The target was a phosphocarrier protein from a bacterium of the Terrabacteria group. The site addressed was a largely helical surface with adjoining loops, and the binder was an antibody Fv, numbered here sequentially along each chain.

Target sequence: MEQCKYVITDELGIHARPAGQLVQLAGKFACELRLVNAQGEQCDLRQVFKVLSLGVRCGDQVTVVADGVDESAACAALQAFLRENL

Starting Fv: VH: QVQLVQSGAEVKKPGSSVKVSCKASGYSITADPLHWVRQAPGQGLEWIGWIYPKYDETEYNEKFKGKATITADESTNTAYMELSSLRSEDTAVYYCARNVDDQYLAYWGQGTLVTVSS VL: DIQMTQSPSTLSASVGDRVTITCRSSQSLSLGGGNYALEWYQQKPGKAPKLLIYKASTLQSGVPARFSGSGSGTEFTLTISSLQPDDFATYYCFQNFGVIFTFGQGTKVEVK

Computed backbone of the complex, before any changes:
């Protein structure tokens, strides 16, 4: 199991476009992928409505949790996406 | 009891537009995502797009980008789908459907027939 | 977009038959934890579709137990263990992975 943390800098937080791109990226990996908000609420990263429902805002820290055969690659890719887009 | 009641059948000329309504009762339209689906005569189901009104977010099947516009009005508890630049190929029954958690198309409206003919 | 291919397009069956419909996706629908972004719908002429199964294998409340769903990854199956007169209809699989969703083309189950 691998985790990575990121503080959101986008003024709109995790809104539909980056949420959709994040979910599509997560779909390329075989491992279990979860997104955890600052309050400890979590969802599967492949379910866009649940990602939006986390209510992640600018300044919030999120945690990506990856567990499975490609967890290191998944975590690295998702962290790079967060840095470049959120 | 949850109900989605859609507006009545429409007959339209090519090049015009139509706005189909989907009025929710038994829940607030802002609580859950809502989907639009169409079915041309004798054909299968096609997913058009969704709106998540609480977050003011939409997404569309690429085929319908620029054709369909999905909106919601909380004050009337009603969702809308507008179809622009109508062509005969847009003749279909259009459905709205409520997403409830893991059940993506849990409750369906009765459908609205849009006929596009000259 | 994830493409969904159903087979067969049409099948003829008699009351009491075991009916199997297959749906294949162009990519994995796995959500982790043994869950899959795949649903099955039934539609009768002139009516809106009705949800039968979600998450590939979870039976919707009020749906008869003769319906079951199975499969994983890219291949999924709807089974009717003993076909009843009420089951002659068209069946659709639906993938809800990510943000863009798609139906299979449908399978019409007809009286033999």

Nothing was assayed, and all structures and binding effects were model predictions. At the start, the target's Phe49 lay among heavy-chain Pro33, His35, Trp50, Tyr52, Asn99 and Tyr104 and light-chain Phe101, while its Lys50 paired with heavy-chain Asp101 and Asp102. Each variant was built on, and compared with, the best design so far, termed the template.

Introducing heavy-chain Y104L with light-chain F97D and G98W was predicted to lower binding. Heavy-chain Leu104 left the target's Phe49, and light-chain Asp97 lost the packing that phenylalanine had made against target Gly27 and Arg46. Light-chain Trp98 lay on target Val23 and Gln24 but gave up a backbone hydrogen bond to Arg46. The new packing apparently did not repay these losses.

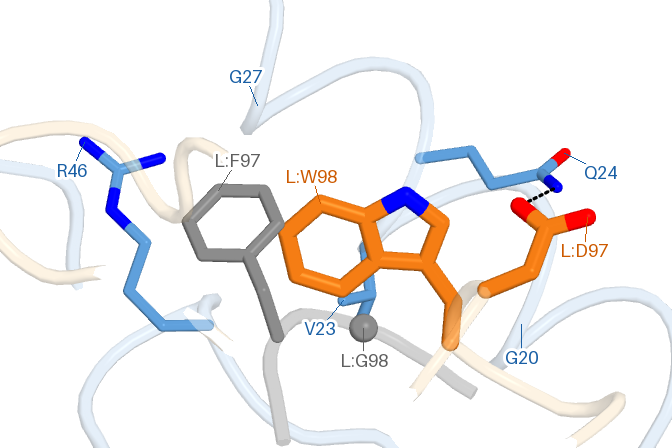
Light-chain G98W and F97D near target Val23, Gln24, Gly27 and Arg46, with old side chains in gray, new ones in orange and target residues in blue. Dashes in these pictures mark polar contacts in a single prediction; some don't hold up in repeat predictions, and the text doesn't count them.

With heavy-chain Y52E, D101E and Y104V in place, the modelled Fv engaged the target less well than the template did. Heavy-chain Glu101 kept the salt bridge to target Lys50, and Val104 stayed on Phe49. Heavy-chain Glu52, however, exchanged the tyrosine's contacts with target Phe49 and Ser53 for Ala16 and Leu52, while heavy-chain Tyr55 moved toward target Leu12 and His15. A carboxylate may have been poorly suited to this nonpolar patch.

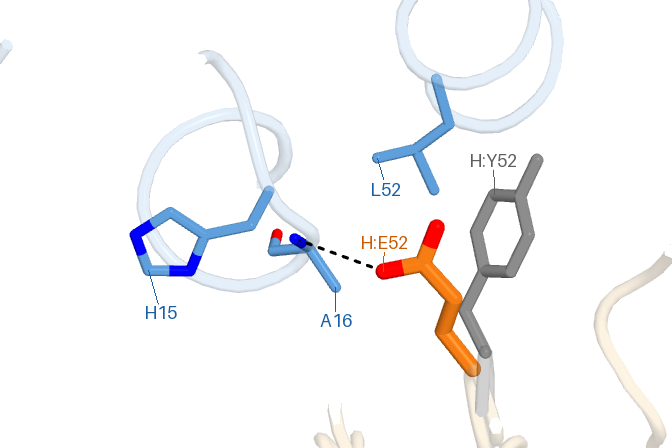
Heavy-chain Y52E near target His15, Ala16 and Leu52, with the earlier binder laid onto the new pose.

The predicted result of heavy-chain Y55F with light-chain L31I and G98K was an improvement. Heavy-chain Phe55 retained target Leu52 and Ser53 and added Gly55. Light-chain Ile31 made a backbone hydrogen bond to target Arg46, while Lys98 traded its own bond to that residue for packing on Gly20 and a hydrogen bond to Gln24. Light-chain Ser30 also bonded to the backbone of target Gly27. The added polar contacts may have helped, and all three mutations entered the template.

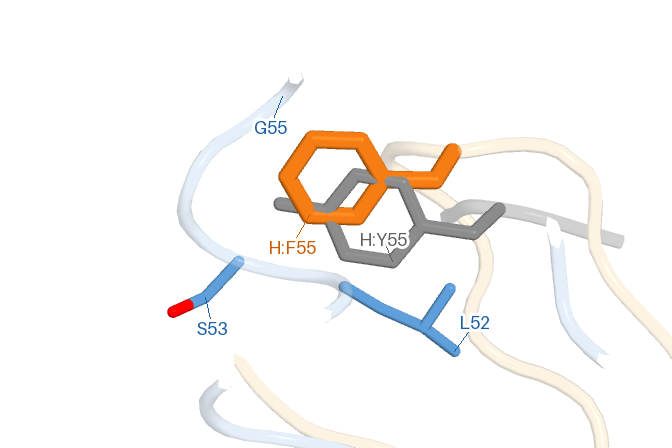
Heavy-chain Y55F beside target Leu52, Ser53 and Gly55.

Incorporating heavy-chain F55R and light-chain G33R was expected to boost affinity. Heavy-chain Arg55 still packed on target Leu52 and Gly55. Where glycine had only grazed the surface, light-chain Arg33 lay along target Cys31, Glu32 and Arg46 and hydrogen-bonded to the backbone of Ala30. Arginine offers a long aliphatic stem and a hydrogen-bonding tip, which plausibly suited these edges of the site. Both mutations were carried forward, their separate contributions unknown.

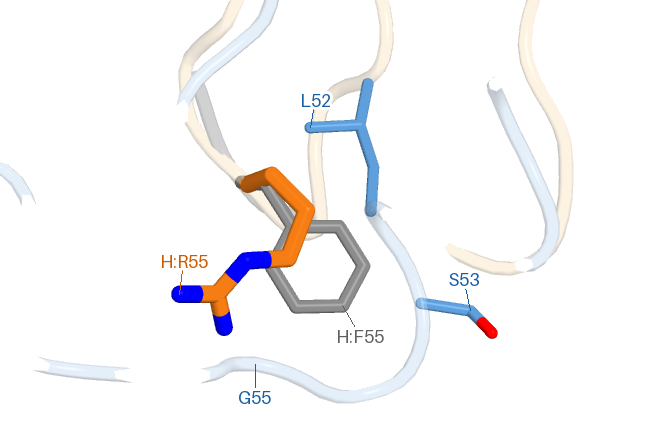
Heavy-chain F55R beside target Leu52, Ser53 and Gly55.

The variant carrying heavy-chain E59D with light-chain F97P and V99R was computed to be a much weaker binder than the template. Heavy-chain position 59 remained marginal, but light-chain Pro97 lost the packing on target Gln24. Light-chain Arg99, replacing a valine that rested on target Ala16, brought a positive charge close to Arg17. Repulsion there and a proline-constrained loop were both plausible causes.

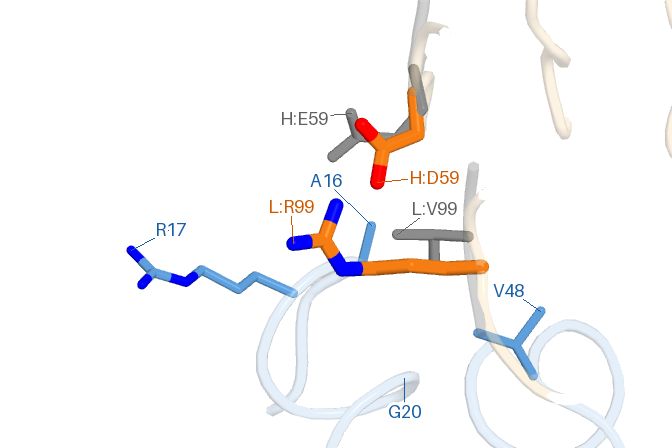
Light-chain V99R and heavy-chain E59D near target Ala16, Arg17, Gly20 and Val48.

Introducing heavy-chain R55Q and E57N with light-chain R33I sharply lowered predicted binding. Heavy-chain Gln55 held target Leu52 but not Gly55, and Asn57 lost the glutamate's packing on His15 and Ala16 and its bond to the Ala16 backbone. Light-chain Ile33 merely brushed target Ala30. All three replacements were shorter, suggesting that reach mattered at the rim.

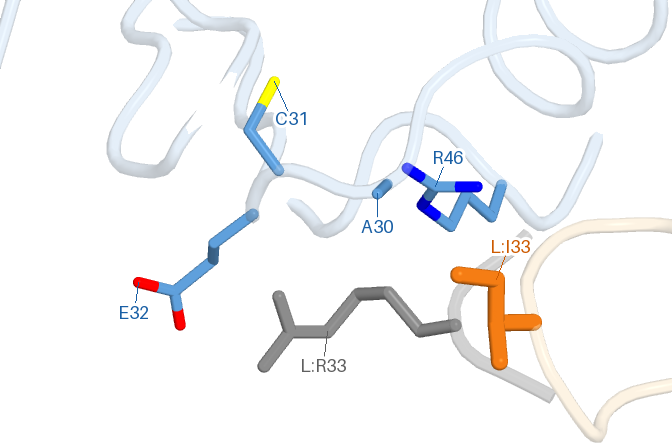
Light-chain R33I near target Ala30, Cys31, Glu32 and Arg46.

With heavy-chain P33F and D101L and light-chain G32E in place, predicted engagement was far worse than the template's. The complex could not be placed reliably, so the new contacts were unknown. Previously, heavy-chain Pro33 had rested on target Phe49, Asp101 had bonded to Gln47 and Lys50, and light-chain Gly32 had skirted Gly27, Phe29 and Arg46. Crowding at the two small positions was one possible explanation.

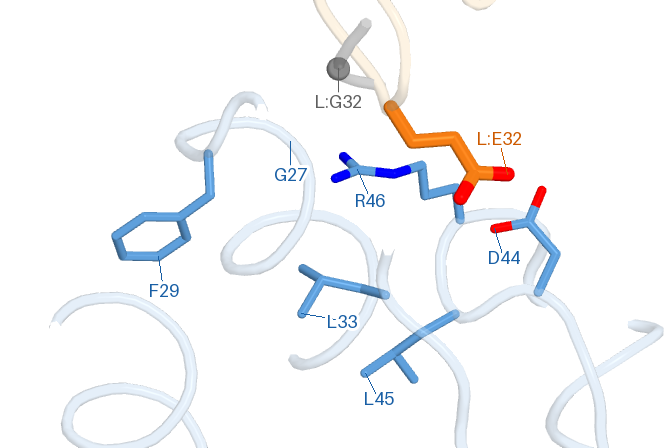
Light-chain G32E near target Gly27, Phe29, Asp44 and Arg46, with the variant laid onto the earlier design's pose.

For heavy-chain P33R, Y52F and D101E, the prediction was a large setback. Again no dependable pose emerged. The latter two mutations were conservative, at positions that had contacted target Leu52 and Ser53, and Gln47 and Lys50, respectively. Suspicion therefore fell on replacing the compact proline beside target Phe49 with a long, charged residue, although this was not tested alone.

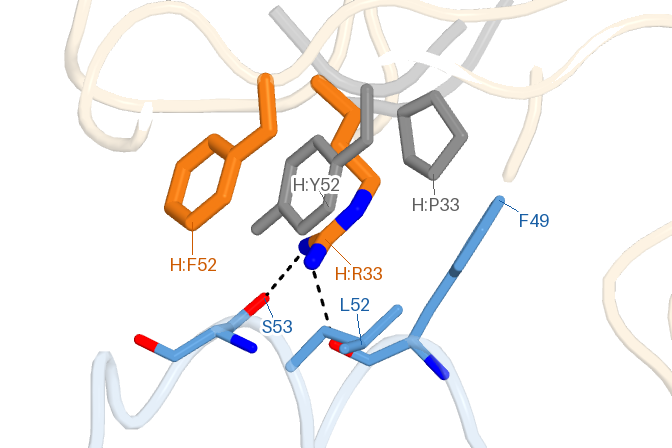
Heavy-chain P33R and Y52F near target Phe49, Leu52 and Ser53.

Incorporating heavy-chain H35L and R55D with light-chain V99L greatly reduced modelled affinity. Light-chain Leu99 extended its packing from target Ala16 to Val48 and Phe49. Heavy-chain Leu35, however, lost the histidine's contact with Phe49, and the short, acidic Asp55 scarcely reached target Leu52 and Ser53. These losses, with others at both rims, seemingly outweighed the extra hydrophobic contact.

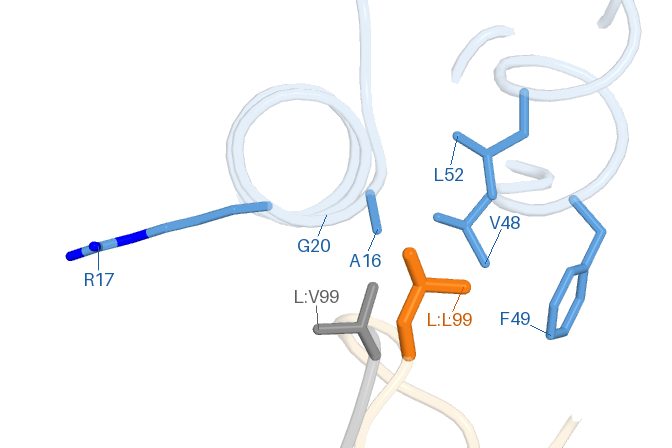
Light-chain V99L near target Ala16, Val48, Phe49 and Leu52.

Set against the template, the heavy-chain Y52R and D102G variant was a much weaker predicted binder. Heavy-chain Arg52 kept target Leu52, added Phe49 and hydrogen-bonded to Ser53, but Gly102 could not maintain the salt bridge to Lys50. Heavy-chain His35 and Asn99 also left target Phe49. Removing an acid and adding a base may have been costly next to a lysine, and glycine may have loosened the third heavy-chain loop.

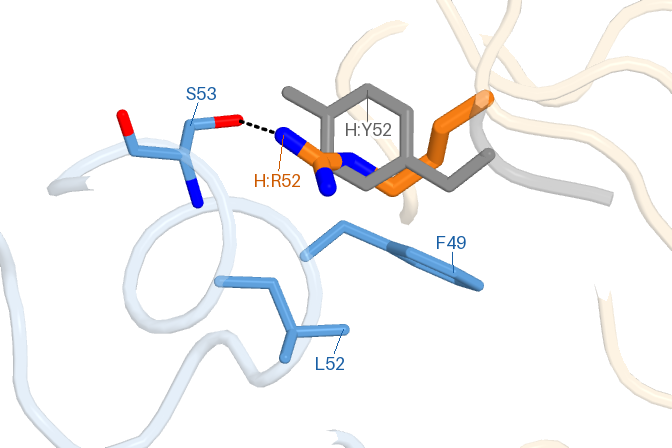
Heavy-chain Y52R near target Phe49, Leu52 and Ser53.

Introducing heavy-chain Y52L with light-chain I31L and K98G raised predicted binding. Heavy-chain Leu52 dropped the contact with target Ser53 but stayed on the target's Leu52, where heavy-chain Trp50 joined it. The light-chain mutations restored the starting residues: Leu31 kept the backbone bond to target Arg46, and Gly98 gave up the bond to Gln24. Light-chain Gly32 gained a backbone hydrogen bond to target Gly27, while heavy-chain Asp101 and Tyr104 lost bonds to Gln47. Smaller side chains perhaps let the loops settle more closely, though the contacts did not clearly explain the gain. This variant became the template.

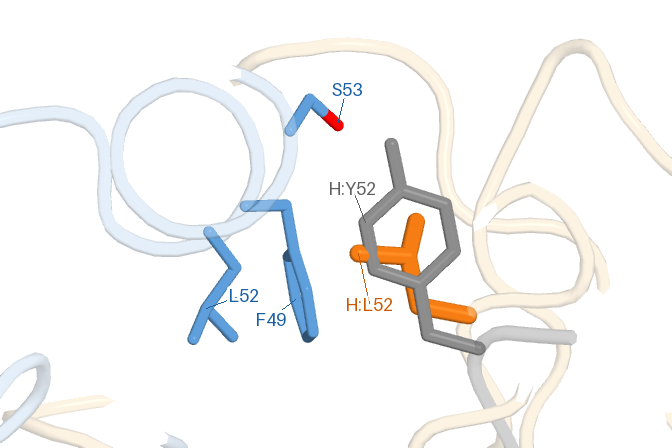
Heavy-chain Y52L near target Phe49, Leu52 and Ser53.

With heavy-chain D101F and light-chain L31V in place, the target was predicted to be engaged about as well as before. Heavy-chain Phe101 replaced the salt bridge to target Lys50 with packing on Lys50 and Gln47, so this charge pair appeared replaceable. Light-chain Val31 preserved the bond to target Arg46, as befitted a main-chain interaction. The template was left unchanged.

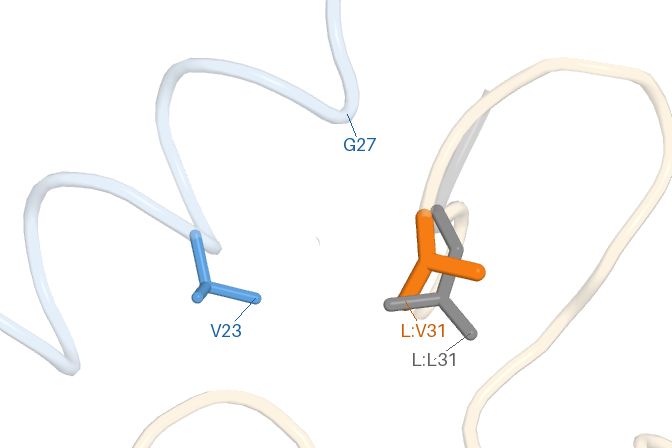
Light-chain L31V with target Val23 and Gly27.

The computed outcome of heavy-chain W50S, R55S and D102G was a severe setback. Heavy-chain Trp50 had spanned target Ala16, Phe49 and Leu52, whereas serine reached only Phe49. Heavy-chain Ser55 lost the arginine's hold on target Ser53 and Gly55, and Gly102 lost a hydrogen bond to Gln47. Heavy-chain Asn99 and Tyr104 also withdrew from target Phe49, consistent with an underfilled core.

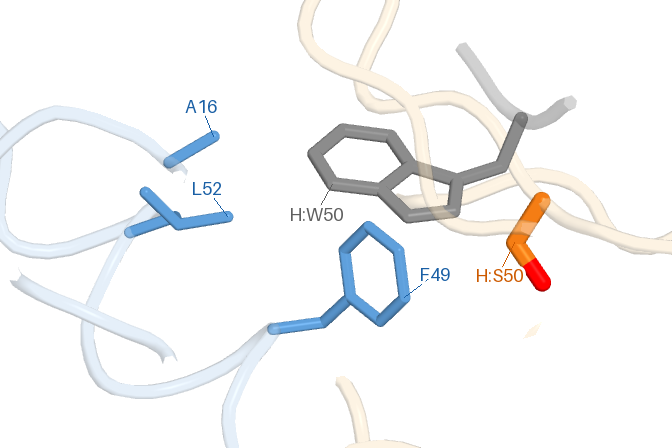
Heavy-chain W50S near target Ala16, Phe49 and Leu52.

Incorporating heavy-chain E59L and Y104W with light-chain G32Q was expected to reduce affinity greatly. Heavy-chain Leu59 gained packing on target Ala16, and Trp104 remained on Phe49. Light-chain Gln32 hydrogen-bonded to target Leu33 and Asp44, but the glycine's backbone bond to Gly27 disappeared, as did that of light-chain Leu31 to target Arg46. The added side chain may have displaced a loop that relied on its main chain.

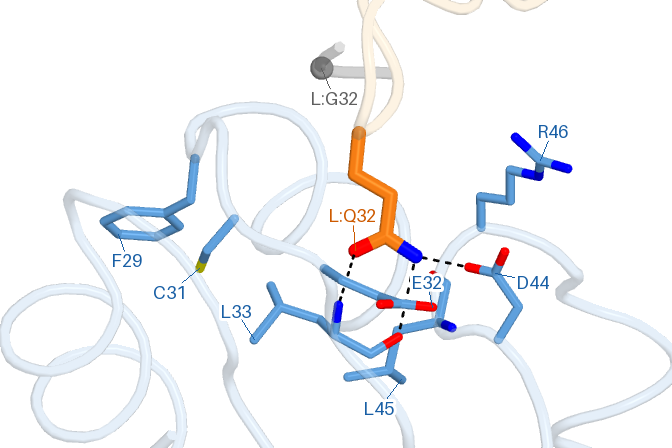
Light-chain G32Q near target Leu33, Asp44 and Arg46.

The variant combining heavy-chain P33G and W50G with light-chain F101A was modelled as a far weaker binder than the template. All three original residues had packed on target Phe49, and only a glancing contact from heavy-chain Gly50 survived. The pose shifted, bringing heavy-chain Glu59 against target Val48 and Phe49. An acidic residue was presumably a poor substitute for the rings that had enclosed this hydrophobic surface.

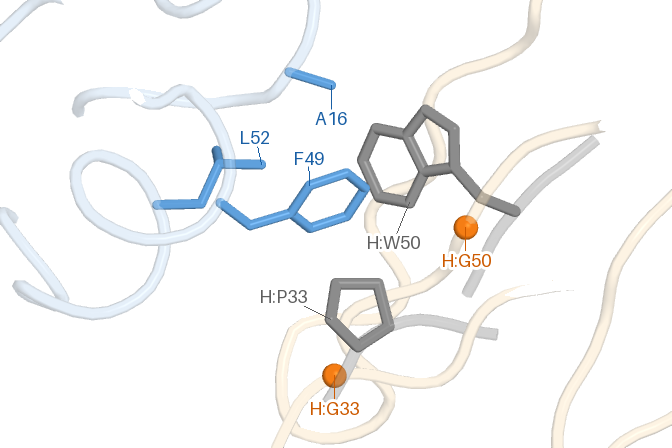
Heavy-chain W50G and P33G near target Ala16, Phe49 and Leu52.

Introducing light-chain L31W, G32L and F97L was predicted to lower binding substantially. In the light chain, Trp31 packed on target Arg46 and Gln47, Leu32 on Asp44, and Leu97 on Gln24. Each position had lost a backbone hydrogen bond, to target Arg46, Gly27 and Gln24 respectively, and light-chain Arg33 left target Ala30 and Arg46. Hydrophobic bulk apparently could not replace close main-chain pairing on this polar flank.

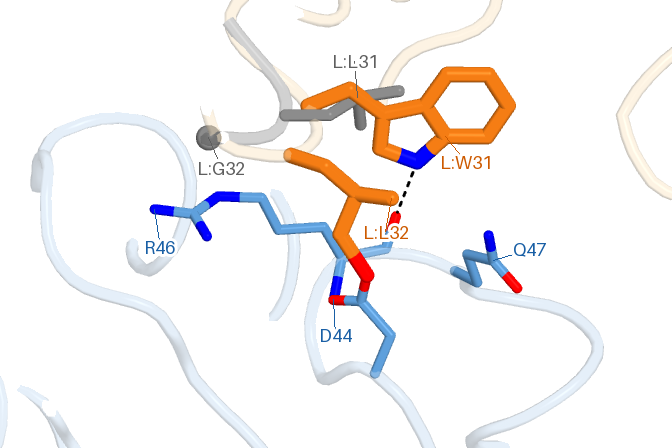
Light-chain G32L and L31W near target Asp44, Arg46 and Gln47, with the earlier binder laid onto the new pose.

The best design overall was the template established by heavy-chain Y52L and the two light-chain reversions. It differed from the start only by heavy-chain Y52L and Y55R and light-chain G33R, and was predicted to bind far better, through a confidently modelled interface.

Final Fv: VH: QVQLVQSGAEVKKPGSSVKVSCKASGYSITADPLHWVRQAPGQGLEWIGWILPKRDETEYNEKFKGKATITADESTNTAYMELSSLRSEDTAVYYCARNVDDQYLAYWGQGTLVTVSS VL: DIQMTQSPSTLSASVGDRVTITCRSSQSLSLGRGNYALEWYQQKPGKAPKLLIYKASTLQSGVPARFSGSGSGTEFTLTISSLQPDDFATYYCFQNFGVIFTFGQGTKVEVK

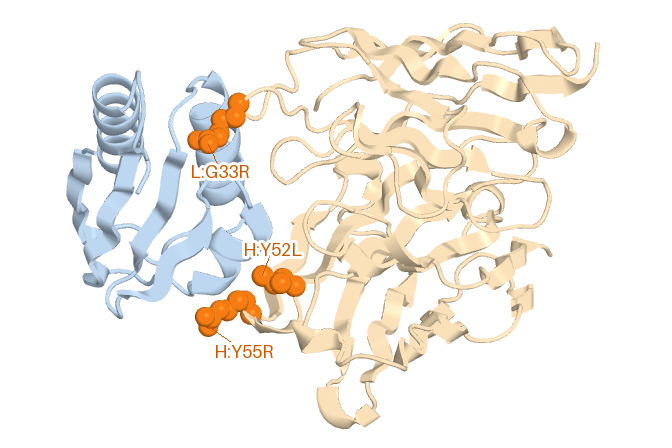
The final complex, with the target in pale blue, the binder in pale orange and side chains that differ from the start as orange spheres.

Because mutations were always combined, preferences at single positions remained inferences. The predictions favored enclosing target Phe49 with a compact heavy-chain Pro33, the aromatic heavy-chain Trp50 and Tyr104 and light-chain Phe101, and heavy-chain Asn99. Around this core, they favored leucine at heavy-chain position 52 against the target's Leu52, and a small hydrophobe, light-chain Val99, over target Ala16 and Gly20. The rim suited long polar side chains: heavy-chain Arg55 at target Ser53 and Gly55, heavy-chain Glu57 at His15 and Ala16, and light-chain Arg33 along Ala30 to Glu32. Near target Gln47 and Lys50, aspartate was preferred at heavy-chain position 102, whereas position 101 accepted aspartate or phenylalanine.

On the light-chain flank, the predictions favored backbone hydrogen bonds to target Gln24, Gly27 and Arg46, supported by Phe97, Gly32 and an aliphatic residue at position 31. They disfavored variants that hollowed out or crowded the pocket around target Phe49, shortened the rim side chains, placed a positive charge beside target Arg17, or added a side chain at light-chain position 32.